# An antibody Fv against a viral DUF5824 protein

A lone tryptophan sits on a helix in the target, a viral DUF5824 domain-containing protein. The site around it mixes hydrophobic side chains with positively charged lysines and arginines. All structures here are computed, and each mutation's effect is inferred from a prediction of the interface rather than measured.

Target sequence: MAVRRKPLSAKTLATLRAKAKKSKLFNLADLKASFRRGQGAFLSAGSRPRIPMNAWAMARVNKLIKRGRSGTFDKDIIRRASKRKRK

Starting design: VH: EVQLQQSGPGLVKPSQTLSLTCAISGDSGDDGYIAWNWIRQSPSRGLEWLGRTDFSDFRFNDYAVSVKSRITINPDTSKNQFSLQLNSVTPEDTAVYYCARVYHDPTNPSSSDALDVWGQGTMVTVSS VL: QAVVTQPASVSGSPGQSITISCTGTSSDIGNFKYVSWYQQHPGKAPKLIIYEVSKRPSGISYRFSGSKSGNTASLTISGLQAEDEANYYCSSFAGDQSFGGGTKVTVL

Co-folded model of the target and the binder:
Amino acid sequence: MAVRRKPLSAKTLATLRAKAKKSKLFNLADLKASFRRGQGAFLSAGSRPRIPMNAWAMARVNKLIKRGRSGTFDKDIIRRASKRKRK
Amino acid sequence: EVQLQQSGPGLVKPSQTLSLTCAISGDSGDDGYIAWNWIRQSPSRGLEWLGRTDFSDFRFNDYAVSVKSRITINPDTSKNQFSLQLNSVTPEDTAVYYCARVYHDPTNPSSSDALDVWGQGTMVTVSS
Amino acid sequence: QAVVTQPASVSGSPGQSITISCTGTSSDIGNFKYVSWYQQHPGKAPKLIIYEVSKRPSGISYRFSGSKSGNTASLTISGLQAEDEANYYCSSFAGDQSFGGGTKVTVL
Repeated sequence: MAVRRKPLSAKTLATLRAKAKKSKLFNLADLKASFRRGQGAFLSAGSRPRIPMNAWAMARVNKLIKRGRSGTFDKDIIRRASKRKRK
Repeated sequence: EVQLQQSGPGLVKPSQTLSLTCAISGDSGDDGYIAWNWIRQSPSRGLEWLGRTDFSDFRFNDYAVSVKSRITINPDTSKNQFSLQLNSVTPEDTAVYYCARVYHDPTNPSSSDALDVWGQGTMVTVSS
Repeated sequence: QAVVTQPASVSGSPGQSITISCTGTSSDIGNFKYVSWYQQHPGKAPKLIIYEVSKRPSGISYRFSGSKSGNTASLTISGLQAEDEANYYCSSFAGDQSFGGGTKVTVL
């Protein structure tokens, strides 16, 4: 029973592609997964903050990139990205 | 630590545009979502939130209903500052104007909308 | 529209505890998850002293505590000191960022 989600907008996808290109650790699939988790977390926390959902979700992606291997969230994404970078 | 330093004229004539700038300095170390706000304070209305902007990839602006038709807040990431423009001022716009920061941790559901850093304030008088 | 109210003034003697209330309408108080409190001395900018109802920023004395019950958020200052004499504002989101009218604390 897979829940079908709307495609990411062209603007969001272009932003994620640019970030993935600059990242030493994460690829586009990693950042898309983190972004969608940010959208899910925003909806679960309620919509009372005066922040756009996508700005909030992108802030999660930026935090993942900054923390890298030392991150405390999206640990499965960090683990698979770290494995991929081994020779 | 982040510091906010305000600048701009303290006297504005009625019907003109009030214009203020807030310069951001220092290192916060914060890695979440940050919004930059303008607030004003007068004896008759107390503290009044005017609006906010951000430096995010999506560039979100949000304005208080009471001033929405007259206000513009502009981010300038290259100068690490943001500005307030309030058009068509009247003496009722006389107040101390503050810039202030909000930090949100996008991984923490209990993240706050609190204004954790404030500028020093600028007294603006609207008078002929 | 969310409106929050505070008493105009509260007083206490040095060493005592005082409490400042911040009350919303019944529809607003359920949204007080994000109540914050600010201290303002004359001629100075406000300073954040409590966020998320009860959390203190770094550098804020443990004498300041916050709580919420029903439609009311409360700021308590224990061990009242002369420098606590200031105006105190609560703030919440309910549409726009809303501030209370402020409470002047007097140390007797």

Numbering is sequential along each chain. Antibody residues carry the label VH or VL, and unlabelled residues belong to the target.

In the starting design, CDR-H3 lies against A45, I51, A59, R60, K63 and F73, while CDR-H2 reaches the helix bearing K11 and T12. VH D31 forms salt bridges with K63 and R67, and VH D62 forms one with R50.

## Around R50 and I51

The first mutant, VH Y33→N/Y103→S, comes out far behind the starting design in the prediction. VH Y33 in CDR-H1 originally rests on I51, and VH Y103 in CDR-H3 grazes K63. The mutant cannot be placed reliably on the target. Losing two aromatic rings may remove both packing and loop support, but their effects cannot be separated.

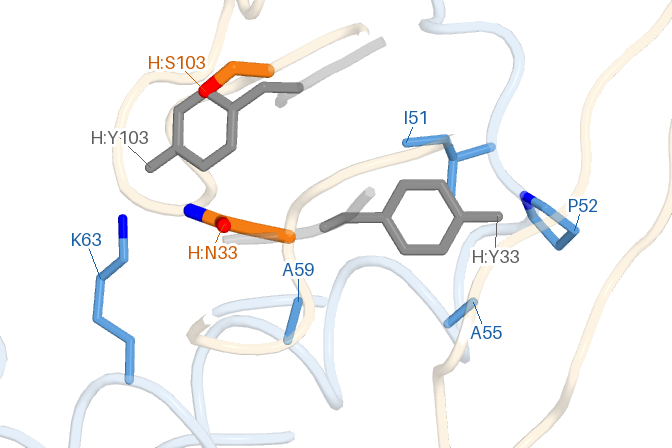
VH Y33→N/Y103→S near I51 and K63, with old side chains gray, new ones orange and target residues blue. Throughout, dashed lines are the polar contacts of just the one model drawn; some don't hold up in repeat predictions, and the text doesn't count them.

VL F93→L, in CDR-L3, comes out level with the starting design and is not kept. The phenylalanine lies against R50, whereas leucine only brushes P49 and R50. Close aromatic packing therefore seems dispensable here.

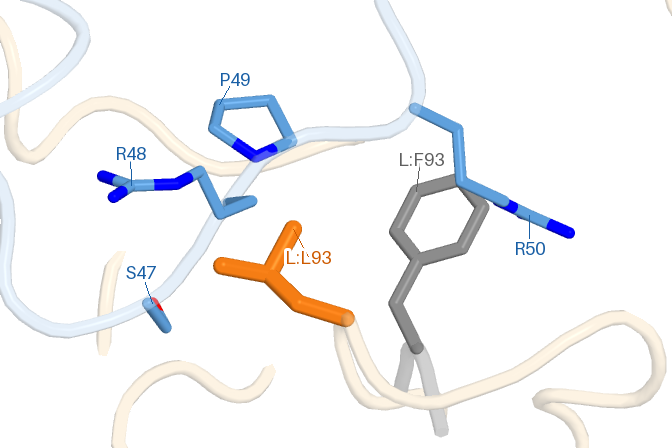
VL F93→L beside the target loop from S47 to R50.

VL G95→S also leaves the prediction about where it was. The glycine backbone hydrogen-bonds to R50, while serine makes only slight contact. That bond appears to add little alone, and glycine stays.

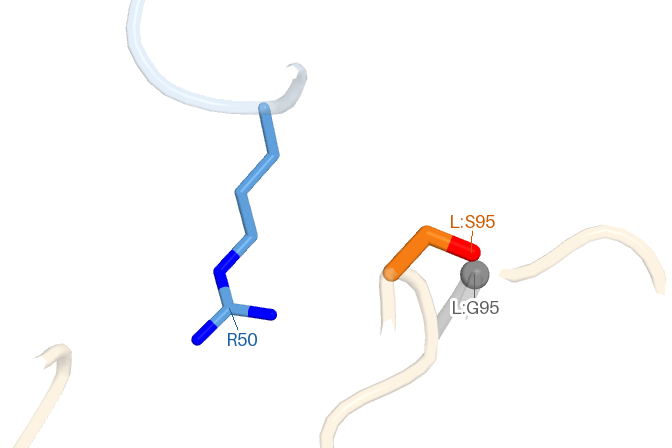
VL G95→S next to target R50.

With VH H104→N, in CDR-H3, the result is another draw. Both side chains sit against I51, suggesting that this contact needs no ring. Elsewhere, VH D57 gains a hydrogen bond to N62 and VH T107 meets K63, but the starting design remains the best design so far.

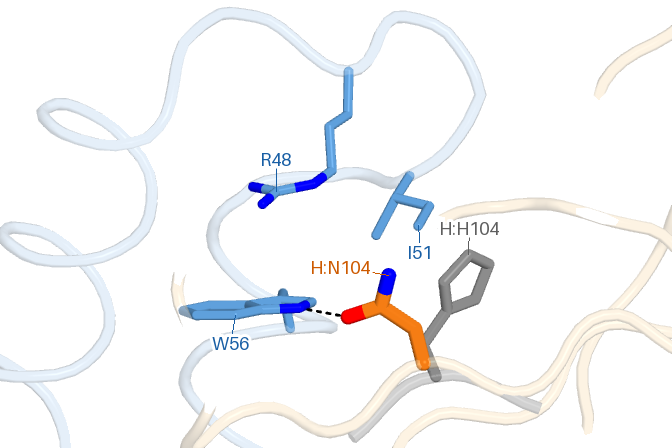
VH H104→N with target R48, I51 and W56.

## The helix from A55 to K63

VH H104→I/D105→W falls behind in the prediction and is dropped. Isoleucine extends the I51 contact to P49 and W56, while tryptophan exchanges the aspartate's salt bridge to K63 for a backbone hydrogen bond to W56. VH D31 also loses its bridge to R67. On such a positive surface, extra packing may not repay lost charge pairing, though neither mutation is isolated.

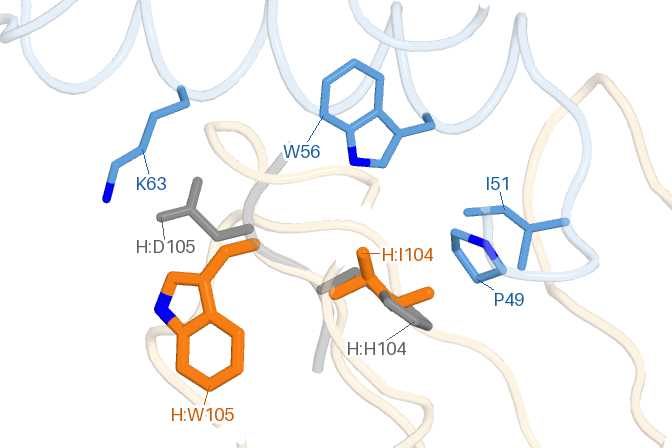
VH H104→I/D105→W among target P49, I51, W56 and K63.

VH P106→L likewise comes out behind. Proline fits against A59, R60 and K63; leucine gives up R60 and reaches W56. Its neighbours are disturbed too, with VH D105 losing its K63 salt bridge and VH T107 leaving F73. A longer side chain may shift this stretch of CDR-H3, and proline stays.

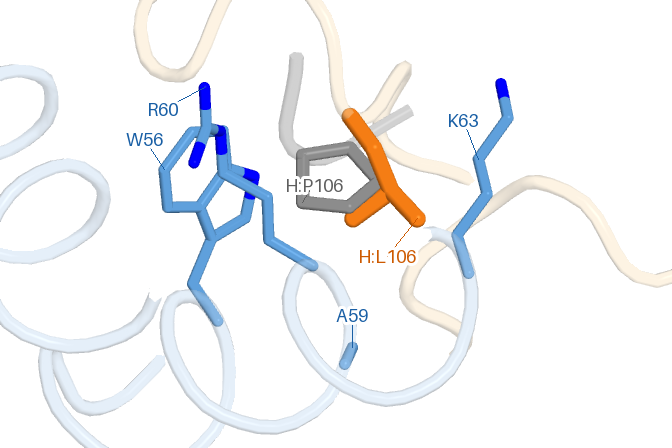
VH P106→L facing target W56, A59, R60 and K63.

The prediction puts VH G32→R/Y33→P far behind the starting design. A light touch on A59 by the glycine and packing on I51 by the tyrosine give way to a complex with no dependable arrangement. Arginine adds bulk and positive charge, and proline restricts the backbone, so either could disrupt CDR-H1. Both mutants lacking VH Y33 fare badly, which suggests that it matters without proving it.

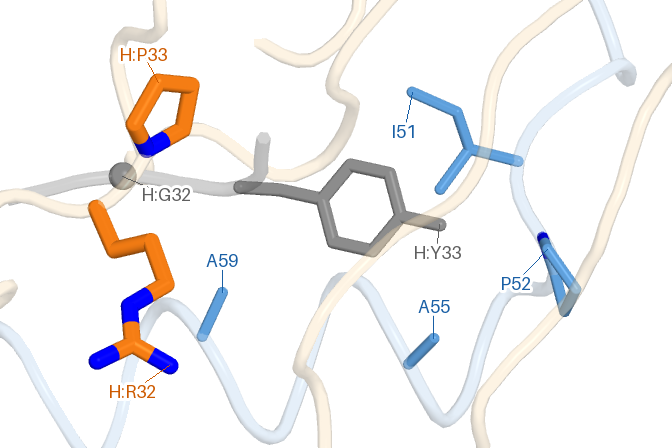
VH G32→R/Y33→P near target I51, P52, A55 and A59.

## CDR-H2 and the K11 helix

VH F58→Y comes out ahead in the prediction and becomes the best design so far. Phenylalanine contacts K11, T12, N54, A55 and M58. Tyrosine keeps the packing on N54 and A55 and adds a hydrogen bond to T12, so its hydroxyl plausibly suits the polar rim of this patch. The gain comes even though neighbouring VH D57 loses its T15 packing and K19 salt bridge.

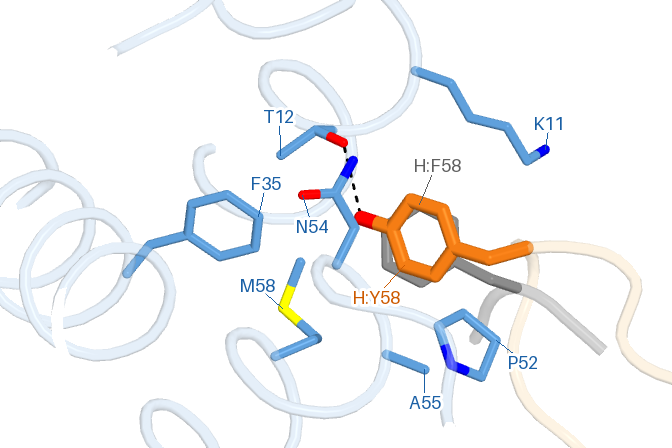
VH F58→Y with target K11, T12, N54, A55 and M58.

Added to that design, VH A35→L/D57→I moves ahead again, and both mutations are carried forward. VH D57 by now only skims K11 and T15, whereas isoleucine packs against both and makes a backbone hydrogen bond to K11. VH L35 lightly touches I51, where alanine has no steady contact. Lysine's carbon chain and threonine's methyl group offer a reasonable seat for isoleucine, but the credit belongs to the pair.

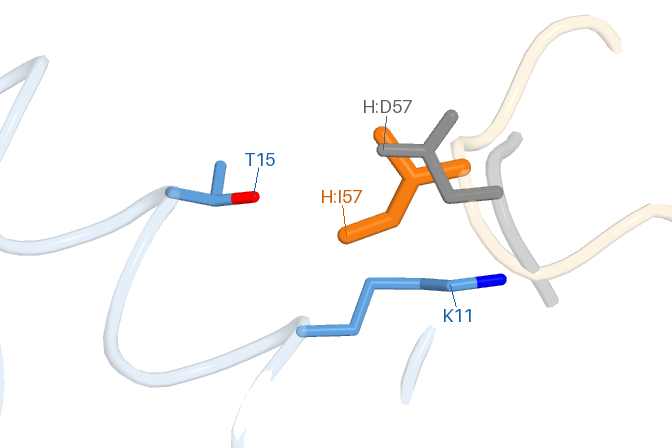
VH D57→I beside target K11 and T15.

## CDR-H3, CDR-L1 and the surface around W56

VH P106→V ties with the best design so far and is not adopted. Valine preserves proline's contacts with A59, R60 and K63 and adds W56. Unlike leucine in the earlier background, it leaves the VH D105 salt bridge intact. Compactness may thus matter more here than proline's ring.

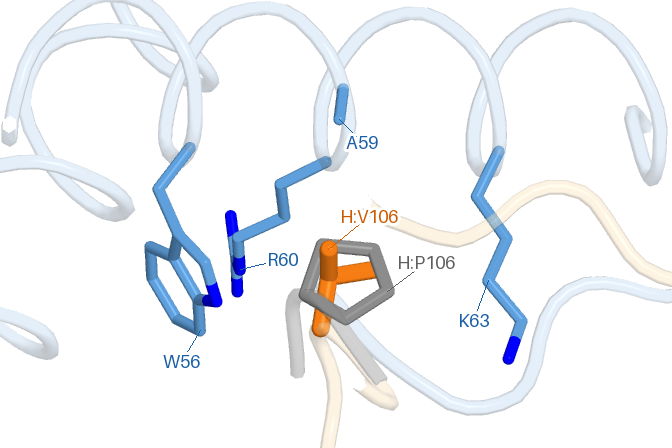
VH P106→V against target W56, A59, R60 and K63.

In CDR-L1, VL Y34→V makes no appreciable difference to the prediction and is left out. Tyrosine only grazes R48, and valine has no lasting target contact, as might be expected at the edge of an interface.

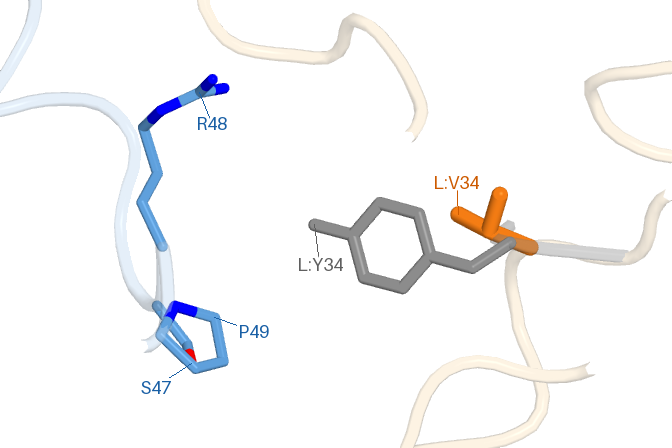
VL Y34→V near target S47, R48 and P49.

VH P109→F comes out even, so proline stays. Proline touches A45 and W56, and phenylalanine adds F42 and P49. The contacts do not explain why this broader hydrophobic coverage brings no benefit.

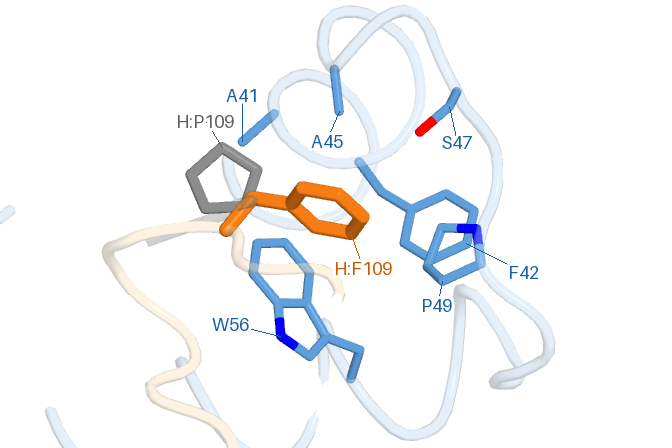
VH P109→F with target F42, A45, P49 and W56.

For VL Y34→Q, the prediction is again essentially unchanged, and tyrosine is retained. Glutamine, like valine, loses the faint R48 contact. With polar and nonpolar replacements both tolerated, this position probably contributes little.

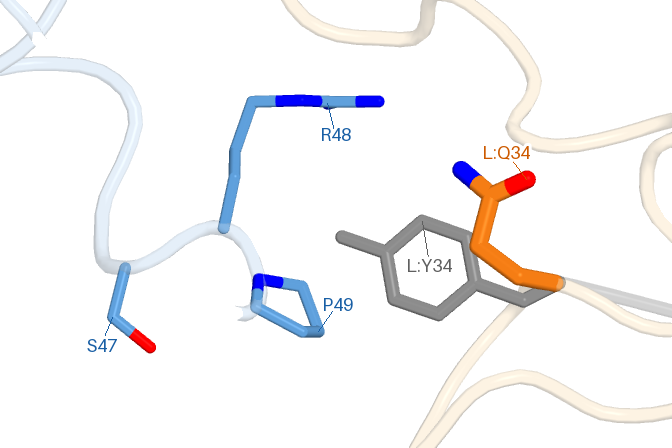
VL Y34→Q alongside target S47, R48 and P49.

## The T12 patch and the K66 edge

VH D30→S/Y58→H lands far behind the best design so far and is discarded. Aspartate brushes K66, and serine brushes N62 and K66. Histidine rests on K11, lacking tyrosine's T12 hydrogen bond and its packing on N54 and A55. VH R52 also loses a hydrogen bond to the R50 backbone. The missing tyrosine looks the likelier cause, although removing a negative charge could contribute.

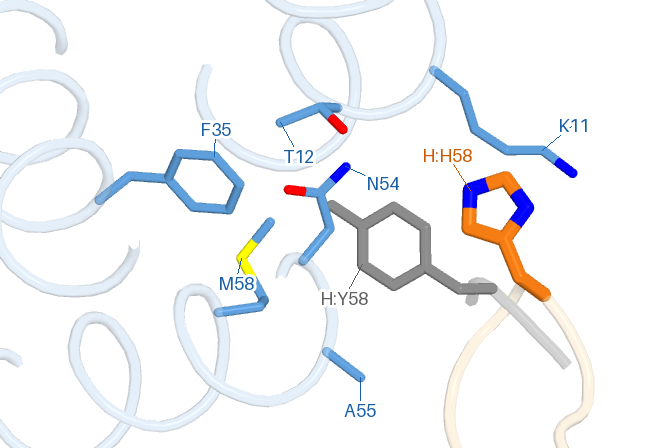
VH Y58→H among target K11, T12, N54 and A55.

## CDR-H3 between F42 and F73

VH P106→F comes out behind in the prediction and is set aside. Phenylalanine keeps A59, R60 and K63 and adds W56, just as valine does, but VH D105 loses its K63 salt bridge. Both larger replacements share that loss, which suggests that bulk here displaces the surrounding loop.

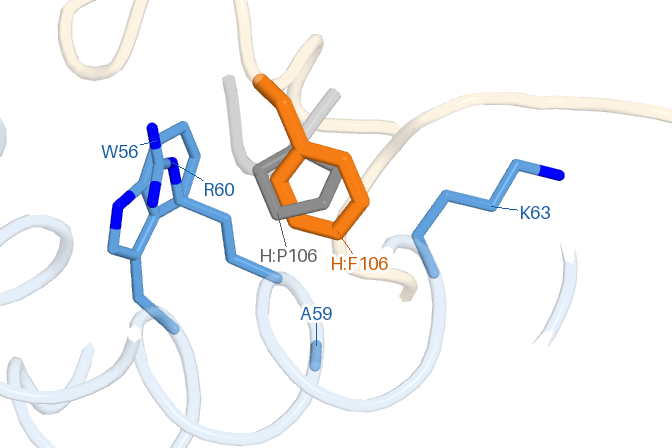
VH P106→F facing target W56, A59, R60 and K63.

With VH P109→L, the mutant pulls ahead in the prediction and becomes the best design so far. Leucine retains proline's A45 and W56 contacts and adds F42, R48 and P49. Nearby, VH H104 reaches P49 and VH D105 gains a backbone hydrogen bond to W56. Since phenylalanine only draws level here, the advantage probably depends on shape: a branched aliphatic chain may let the loop settle better than a flat ring does.

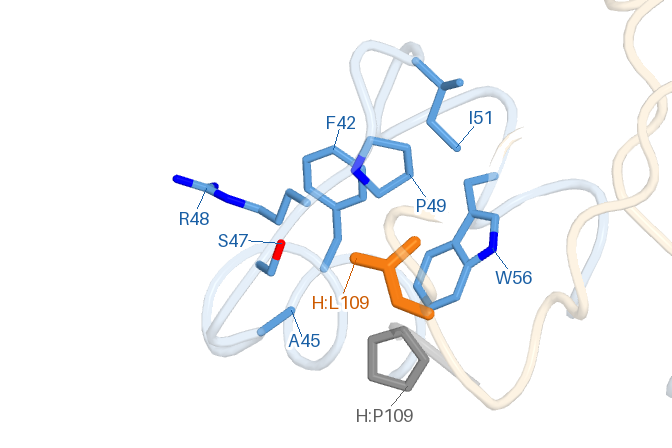
VH P109→L with target F42, A45, R48, P49 and W56.

VH T107→V comes out neither ahead nor behind and is not kept. The two similarly shaped residues both lie against F73, so the hydroxyl seems unnecessary. VH D105 loses its K63 salt bridge at no evident cost, a warning that this bridge alone may not explain the earlier setbacks.

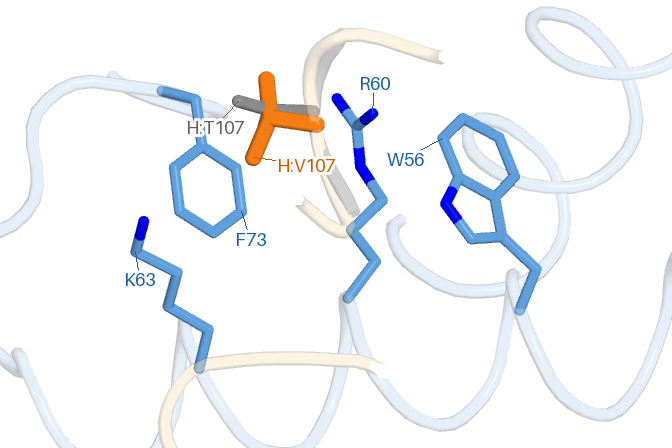
VH T107→V near target W56, R60, K63 and F73.

## The whole interface

The overall best design carries VH A35→L/D57→I/F58→Y/P109→L. It comes out far ahead of the start in the prediction, with a confidently modelled interface.

Its sequence: VH: EVQLQQSGPGLVKPSQTLSLTCAISGDSGDDGYILWNWIRQSPSRGLEWLGRTDFSIYRFNDYAVSVKSRITINPDTSKNQFSLQLNSVTPEDTAVYYCARVYHDPTNLSSSDALDVWGQGTMVTVSS VL: QAVVTQPASVSGSPGQSITISCTGTSSDIGNFKYVSWYQQHPGKAPKLIIYEVSKRPSGISYRFSGSKSGNTASLTISGLQAEDEANYYCSSFAGDQSFGGGTKVTVL

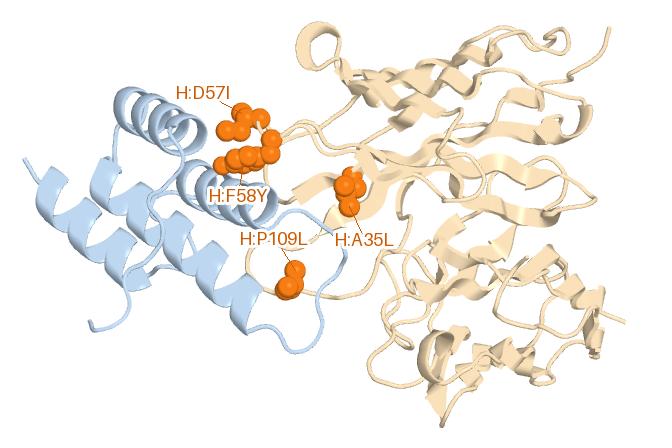
The whole complex, with the target pale blue, the antibody pale orange and side chains that differ from the start as orange spheres.

The predictions favor a binder that covers the target's nonpolar patches with well-fitting side chains. The clearest preferences are tyrosine at VH 58, hydrogen-bonding to T12 while lying on N54 and A55, and leucine at VH 109, against F42, P49 and W56. Isoleucine at VH 57 and leucine at VH 35 are favored as a pair. VH 106 does best with a compact proline or valine.

Less directly, they support keeping VH Y33 over I51, P52, A55 and W56, and keeping acidic partners for the basic surface: VH D31 with R67, VH D105 with K63, and VH D62 and VL D96 with R50. VL 34, VL 93, VL 95, VH 104 and VH 107 tolerate the single mutations tried, without gain.

The predictions argue against bulk at VH 106 and against combinations that remove VH Y33, VH Y58 or VH D105. They favor added hydrophobic contact only in some places, apparently where its shape suits both the target and the loop that carries it.